# Nanobody design against a PaaI family thioesterase

The starting design is a nanobody modelled against a PaaI family thioesterase from Candidatus Aeolococcaceae, where it sits across a helical surface and a neighbouring strand. All structures and effects described here are computed predictions of the interface, not measurements.

Target sequence: MSDPIGTTIDEAELDLLAGSEFLRLLGCHFDEAGPTRMTGWLEVGPQHHQPFGLLHGGVLASVVETFASVGAWLAVRDSGRSAVGVANSTDFLRSTSSGRLDVVAAAVFQGRSQQLWDVTITRSTDGRDVARGRVRLQNIDSR

Starting nanobody: DVQLVESGGGLVQPGGSLRLSCAASESISPGAAMAWYRQGPGEQRELVAVIFGSDITVYADSVKGRFTISRDNAKNMVYLLMSNLRPEDTAVYYCNRLWGDPWGQGTQVTVSS

Here is the predicted structure of the unmutated complex.
């Protein structure tokens, strides 16, 4: 960014948590939230479906990104920094169309410049993996 | 599914205090991230405070140091303690899960001399 926003970006933390129409559509619920671990869940509904009625793989990748991003931000917020996702590799392991999915995200590596987070999404009914992802994030100054 | 009922609003002078309460109709997960929002006249609803299941709290800059979000999971309650109130804090206040819907009726806070 070449245009300085000035020093008024303290609201940037709350802007992340205020969400967006996309994040509200996604519908993630957070249980545990901390600098090295995030847990939560979502309920799969029609808003998440691809045209033929199965859960859209992009939803799973978005859930992976969301949990990793919030956790990574919690890890660096006290130092006046934020975290920006720079890679997301999510494997889609099982299809589903409805029901609760449980999410666990855990930090794998948290360096000065970058973080690596693993995220696993499972079906609540049988505990089987629906998706597994890894997100690399770049720590940046929030200003 | 879960219904949230806000209460505790009212008319208060600048510099005063109020405590808002949010009662849930069903047990909310102890870890659920909960939030207070507000909407002033003719404005969009805005996030004011968040409490995560780990009790990490985050506040809007306009209320930081004056407002405190807290929860009592045994009672299915979330609170917003508002101190040193200013006229610009006048709004309808809502509680919800972070990024949740639907919305309750809210509770009106009016700060006026």
């Amino acid at each position: 960014m070449s245009d300085p926003i000035g020093t008024t970006i303290d609201e940037a933390e709350l802007d992340l948590l205020a969400g967006s129409e996309f994040l509200r559509l996604l519908g993630c619920h957070f249980d545990e939230a901390g600098p090295t671990r995030m847990t939560g869940w979502l309920e799969v509904g029609p808003q998440h479906h691809q045209p033929f009625g199965l859960l859209h793989g992009g939803v799973l990748a978005s859930v992976v990104e969301t949990f990793a991003s919030v956790g990574a931000w919690l890890a660096v917020r006290d130092s006046g920094r934020s975290a920006v996702g720079v890679a997301n590799s999510t494997d889609f392991l099982r299809s589903t169309s409805s029901g609760r999915l449980d999410v666990v995200a855990a930090a794998v590596f948290q360096g000065r410049s970058q973080q690596l987070w693993d995220v696993t999404i499972t079906r609540s009914t049988d505990g089987r993996d629906v998706a597994r992802g890894r997100v690399r994030l770049q720590n940046i100054d929030s200003r | 599914d879960v219904q949230l009922v806000e209460s505790g609003g009212g008319l208060v002078q600048p510099g005063g205090s109020l405590r808002l309460s949010c009662a849930a109709s069903e047990s909310i997960s102890p870890g659920a991230a909960m939030a207070w929002y507000r909407q002033g006249p003719g404005e969009q609803r805005e996030l004011v405070a968040v409490i995560f299941g780990s009790d990490i709290t985050v506040y809007a800059d306009s209320v930081k140091g004056r407002f405190t979000i807290s929860r009592d999971n045994a009672k299915n309650m979330v609170y917003l303690l508002m101190s040193n109130l200013r006229p610009e804090d006048t709004a309808v206040y809502y509680c919800n899960r972070l990024w949740g819907d639907p919305w309750g009726q809210g509770t009106q806070v009016t700060v006026s001399s």

Residues are numbered sequentially along each chain, not by an antibody scheme. The binder surrounds target Leu17 with framework Leu47, CDR2 residues Val50, Phe52 and Val58, and CDR3 residues Leu98 and Trp99. Along the strand, binder Ala33 makes a backbone hydrogen bond with target Phe30, and binder Arg97 hydrogen-bonds to target His29. Each new design is made from the best so far, called the working design.

1. The mutations p.Phe52Ile and p.Ser54Leu alter CDR2, where Phe52 rests on target Leu17 and Ala33, and Ser54 hydrogen-bonds to that alanine's backbone. The predicted effect is strongly negative. The binder can no longer be placed reliably. Leucine cannot replace serine's side-chain hydrogen bond, which may matter, but the mutations are not separated.

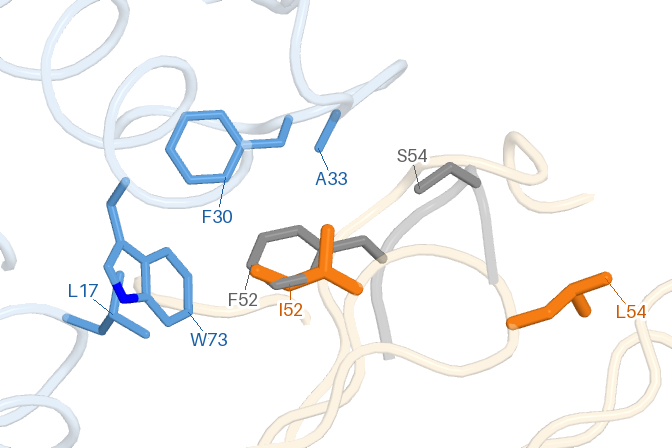
Binder p.Phe52Ile and p.Ser54Leu near target Leu17, Ala33 and Trp73, with old side chains gray, new ones orange and target residues blue. Dashes in these pictures mark polar contacts in a single prediction; the discussion ignores those that don't recur across predictions.

2. This design pairs p.Phe52Ile with p.Asp101Gly. Phe52 contacts target Leu17 and Ala33, while Asp101 in CDR3 has no consistent partner. The predicted effect is positive, and this becomes the working design. Ile52 meets target Leu17 and Trp73. Binder Ala33 and Ser54 lose their hydrogen bonds to the strand, but Gly31 gains a backbone bond with target Asp31. The smaller, branched isoleucine may let the loops settle differently, and its presence here casts suspicion on Leu54 in design 1.

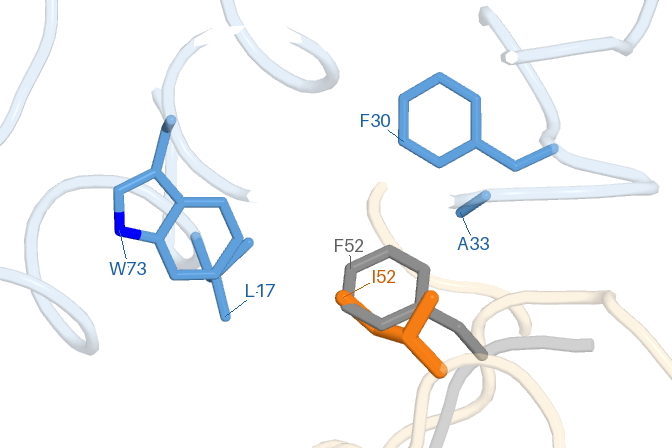
Binder p.Phe52Ile among target Leu17, Phe30, Ala33 and Trp73.

3. Next, p.Gly31Lys in CDR1 joins p.Ile56Ala and p.Thr57Tyr in CDR2. Gly31 bonds with the backbone of target Asp31, Ile56 lies against target Leu74, and Thr57 grazes target Arg77. Together they have a strongly negative predicted effect. No dependable arrangement emerges. Lysine might crowd the strand, or alanine might give up useful hydrophobic contact.

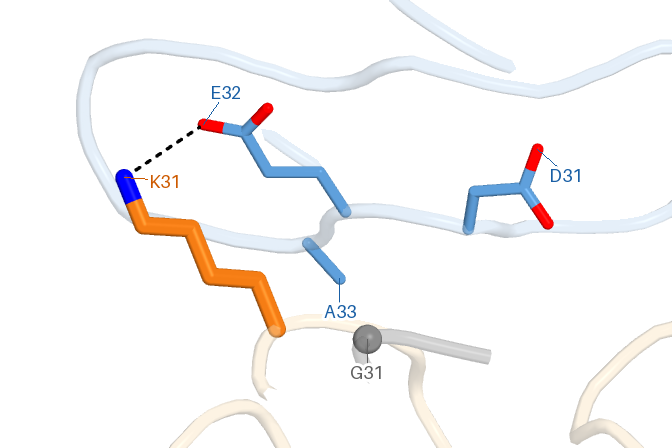
Binder p.Gly31Lys beside target Asp31, Glu32 and Ala33.

4. The mutation p.Ala32Ser adds a hydroxyl to a CDR1 residue whose backbone hydrogen-bonds with that of target Asp31. Its predicted effect is positive, so Ser32 enters the working design. The serine only brushes target Phe30 and Asp31, and these contacts do not explain the gain.

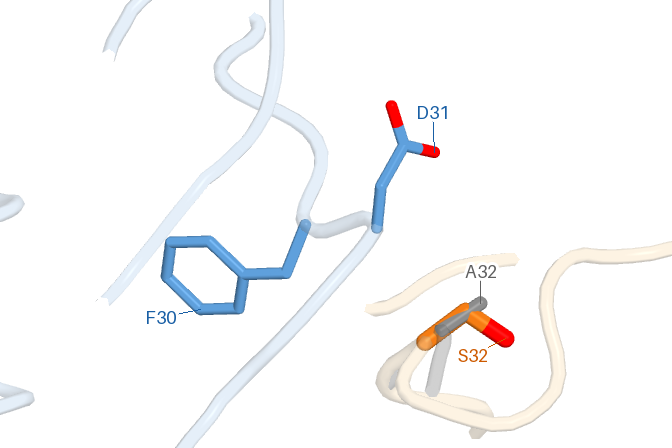
Binder p.Ala32Ser beside target Phe30 and Asp31.

5. Here p.Thr57Pro accompanies p.Trp99Leu. Thr57 lightly contacts target Arg77, whereas Trp99 hydrogen-bonds to the backbone of target Leu17 and nestles against Leu23, Phe30 and Thr66. The predicted effect is sharply negative, and the binder's position becomes uncertain. Leucine lacks both the broad ring and the side-chain donor of tryptophan, a plausible cause, although proline could also distort CDR2.

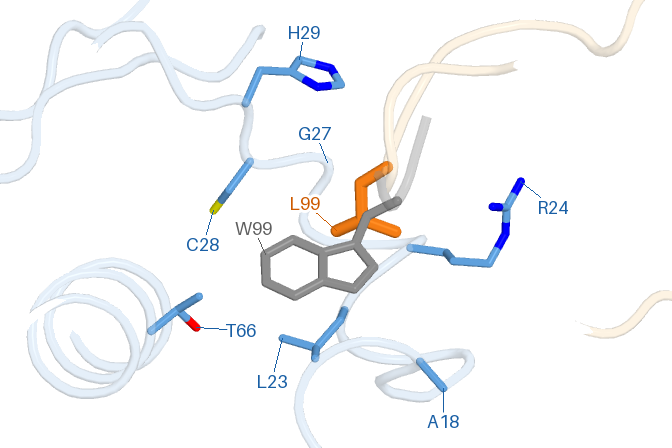
Binder p.Trp99Leu laid onto the earlier design's pose, near target Leu23, Arg24 and Thr66.

6. The mutation p.Ile56Trp enlarges a CDR2 side chain lying against target Leu74 and Arg77. A large negative effect is predicted. Without a trustworthy complex the new contacts are unknown, but the indole may be too bulky for this spot at the end of a target helix.

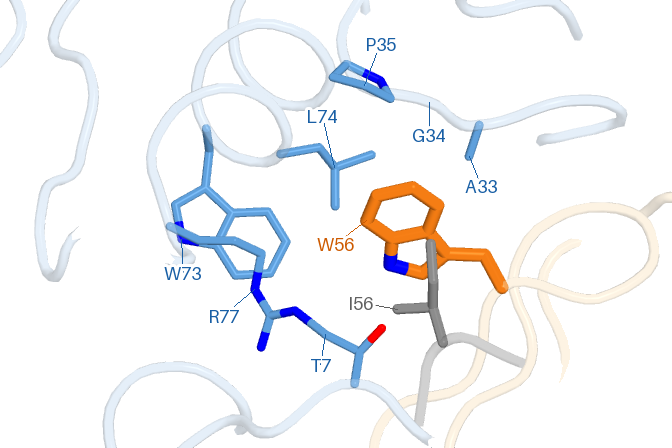
Binder p.Ile56Trp near target Trp73, Leu74 and Arg77.

7. In CDR1, p.Ala33Arg replaces a binder alanine that just reaches target Phe30. The predicted effect is strongly negative, with no convincing placement of the binder. A long, charged side chain probably finds neither room nor a compensating charge on this largely hydrophobic surface.

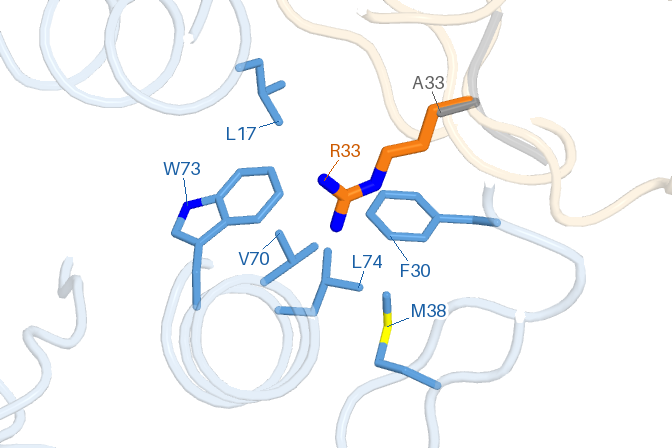
Binder p.Ala33Arg laid onto the earlier design's pose, near target Leu17, Phe30, Val70 and Trp73.

8. The mutation p.Trp99Tyr exchanges the aromatic residue that bonds to target Leu17 and contacts Leu23, Phe30 and Thr66. Its predicted effect is strongly negative. Tyr99 keeps the hydrogen bond and touches target Leu17, Leu23 and Phe30, but loses Thr66, while binder Leu47 slips off target Leu17. Since the bond survives, tryptophan's size and shape seem to matter in their own right.

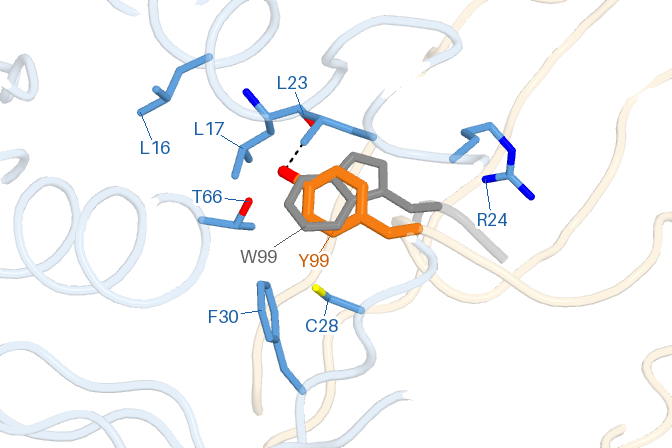
Binder p.Trp99Tyr among target Leu17, Leu23, Phe30 and Thr66.

9. This design combines p.Ile56Pro and p.Val58Ile in CDR2. Ile56 meets target Leu74 and Arg77, and Val58 fits among target Glu13, Leu14, Leu17 and Trp73. The pair has a large negative predicted effect, leaving the complex poorly defined. Proline may bend the backbone unfavorably, or the larger Ile58 may overfill a snug site.

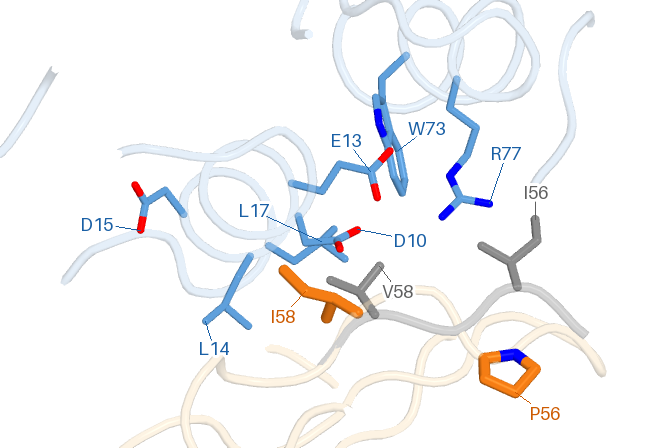
Binder p.Val58Ile and p.Ile56Pro laid onto the earlier design's pose, near target Leu14, Leu17, Trp73 and Arg77.

10. In CDR3, p.Leu98Phe replaces a leucine that leans on target Leu17. The predicted effect is strongly negative, and no reliable binding mode is found. Both side chains are hydrophobic, so the likely difficulty is fitting a wider, rigid ring.

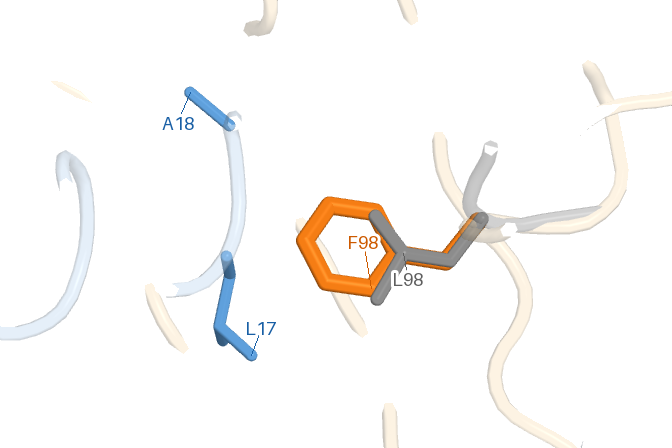
Binder p.Leu98Phe laid onto the earlier design's pose, beside target Leu17 and Ala18.

11. The mutations p.Ile56Leu and p.Tyr59His change CDR2, where Ile56 contacts target Leu74 and Arg77, and Tyr59 skims target Leu14. Here the predicted effect is negative. Leu56 retains only Arg77, His59 lightly touches target Asp10 and Leu14, and binder Asp61 loses its packing against target Glu11. Isoleucine's branching may suit Leu74 better, though histidine could share responsibility.

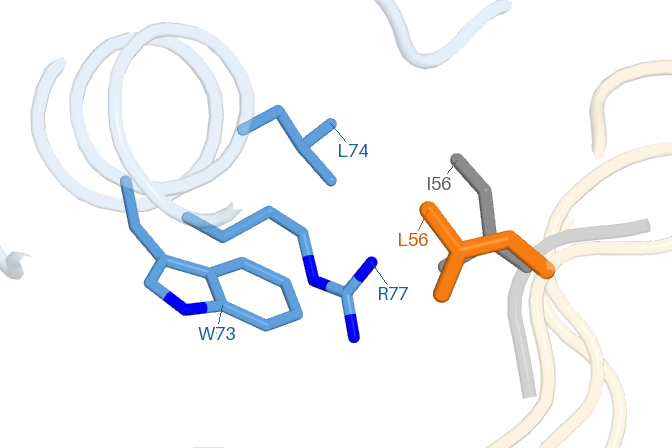
Binder p.Ile56Leu near target Trp73, Leu74 and Arg77.

12. With p.Ser29Arg and p.Gly31Lys, basic residues replace two CDR1 residues that hydrogen-bond to target Asp31. The predicted effect is strongly negative, and the binder has no well-defined position. Opposite charges can attract, but these long side chains may prevent the close approach that backbone pairing requires.

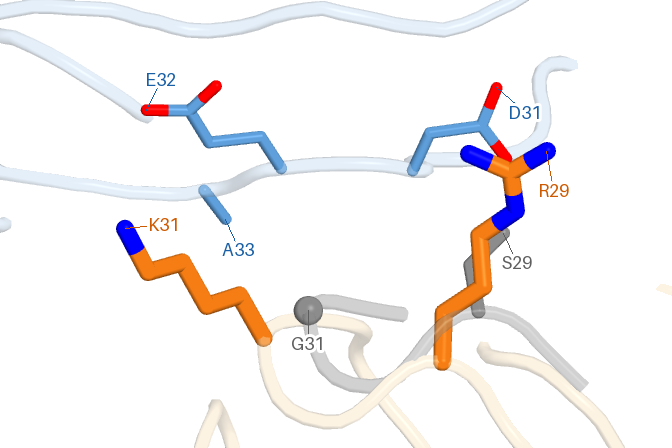
Binder p.Gly31Lys and p.Ser29Arg beside target Asp31, Glu32 and Ala33.

13. This design carries p.Ser32Arg, p.Arg97Ser and p.Trp99Tyr. Ser32 grazes target Phe30 and Asp31, Arg97 lies against target His29, and Trp99 occupies the site lined by target Leu23, Phe30 and Thr66. A strongly negative effect is predicted, without a dependable structure. Tyr99 was already costly alone in design 8, so little can be inferred about the other mutations.

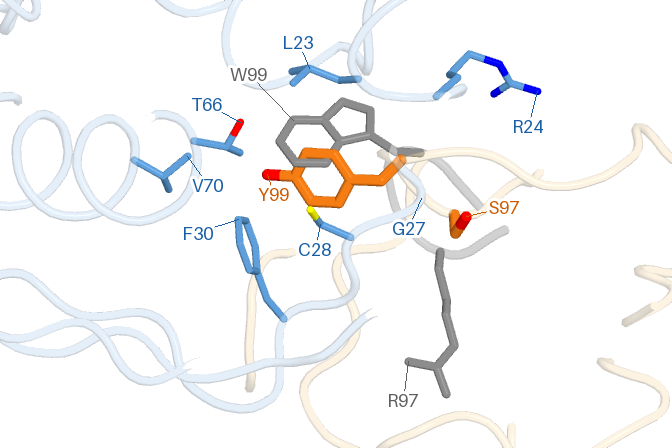
Binder p.Trp99Tyr and p.Arg97Ser near target Leu23, Cys28, Phe30 and Thr66.

14. The mutation p.Gly101Asp restores the starting residue where glycine now just reaches target Arg24. The predicted effect is about neutral, and the working design keeps glycine. Asp101 also only brushes Arg24. Binder Gly100 and Trp103 lose contact with that arginine, while Arg97 gains a hydrogen bond to the backbone of target Cys28, perhaps in compensation. This suggests that Ile52 supplied most of the gain in design 2.

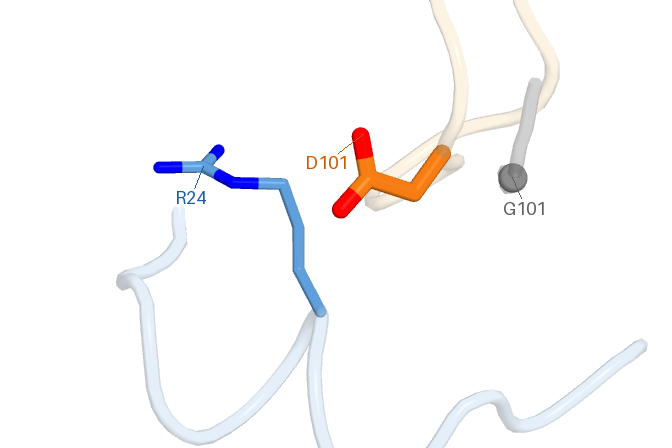
Binder p.Gly101Asp beside target Arg24.

15. Here p.Asp55Arg in CDR2 joins p.Arg97Phe and p.Gly100Ser in CDR3. Asp55 has no regular partner, Arg97 contacts target His29, and the Gly100 backbone hydrogen-bonds to target Arg24. The predicted effect is positive, and all three enter the working design. Phe97 stays against His29. Ser100 keeps the Arg24 bond, touches target Gly27 and His29, and hydrogen-bonds to the backbone of Cys28. Binder Trp99 gains target Gly19 and Val70, although Ile56 loses target Leu74. Arg55 has no lasting contact, so a closer CDR3 fit is the likely reason, but no single mutation can be credited.

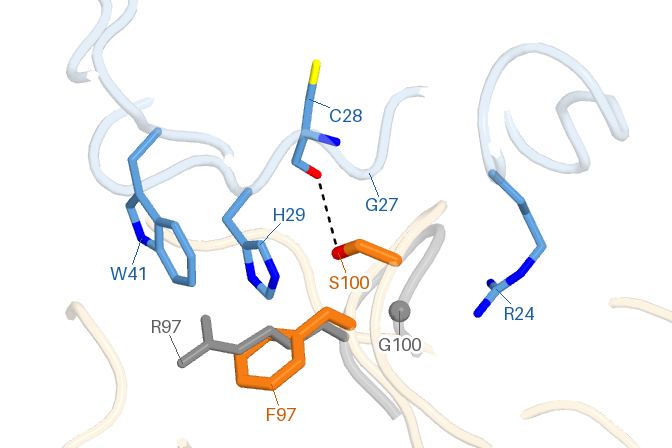
Binder p.Gly100Ser and p.Arg97Phe near target Arg24, Gly27, Cys28 and His29.

16. This design pairs p.Val50Thr with p.Ser100His. Val50 in CDR2 touches target Leu17, and Ser100 engages target Arg24 and the stretch from Gly27 to His29. The predicted effect is strongly negative, and the complex cannot be modelled with confidence. Threonine may bury a hydroxyl against the leucine, or histidine may crowd the target loop.

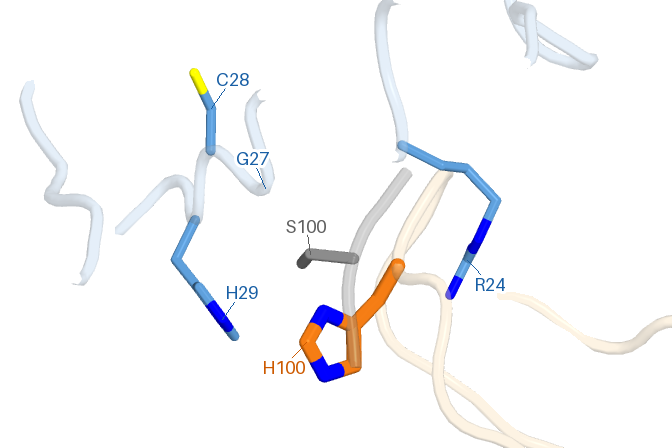
Binder p.Ser100His laid onto the earlier design's pose, near target Arg24, Gly27, Cys28 and His29.

The best overall is design 15, which carries p.Ala32Ser, p.Phe52Ile, p.Asp55Arg, p.Arg97Phe, p.Gly100Ser and p.Asp101Gly. Their predicted effect relative to the start is strongly positive, and the interface is modelled with confidence.

Final nanobody: DVQLVESGGGLVQPGGSLRLSCAASESISPGSAMAWYRQGPGEQRELVAVIIGSRITVYADSVKGRFTISRDNAKNMVYLLMSNLRPEDTAVYYCNFLWSGPWGQGTQVTVSS

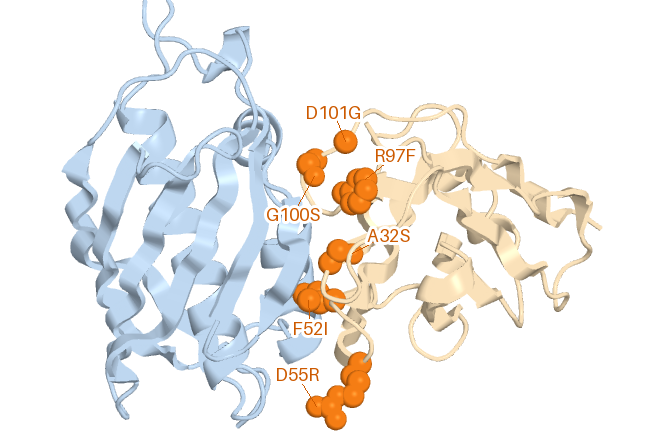
The final complex, with the target pale blue, the binder pale orange and side chains that differ from the start as orange spheres.

On this target, the predictions favor aliphatic side chains over the helical patch of Leu14, Leu17 and Trp73, supplied by binder Leu47, Val50, Ile52, Val58 and Leu98, with Ile56 nearby against target Arg77. They favor tryptophan at binder position 99, where it bonds to the backbone of target Leu17 and fills the space among Leu23, Phe30, Thr66 and Val70.

Along the target strand and its adjoining loop, the preferred design mostly uses small residues: Ser29, Gly31, Ser32 and Ala33 in CDR1, and Ser100 in CDR3. Binder Phe97 covers target His29, though it and Ser100 are supported only as part of a combination. Binder position 101 accepts glycine or aspartate.

The predictions argue against shrinking binder Trp99, placing bulky rings at positions 56 or 98, and putting arginine at 33. Less certainly, because the mutations came in groups, they also disfavor long basic residues at 29 and 31, leucine at 54, proline at 56 or 57, threonine at 50 and histidine at 100.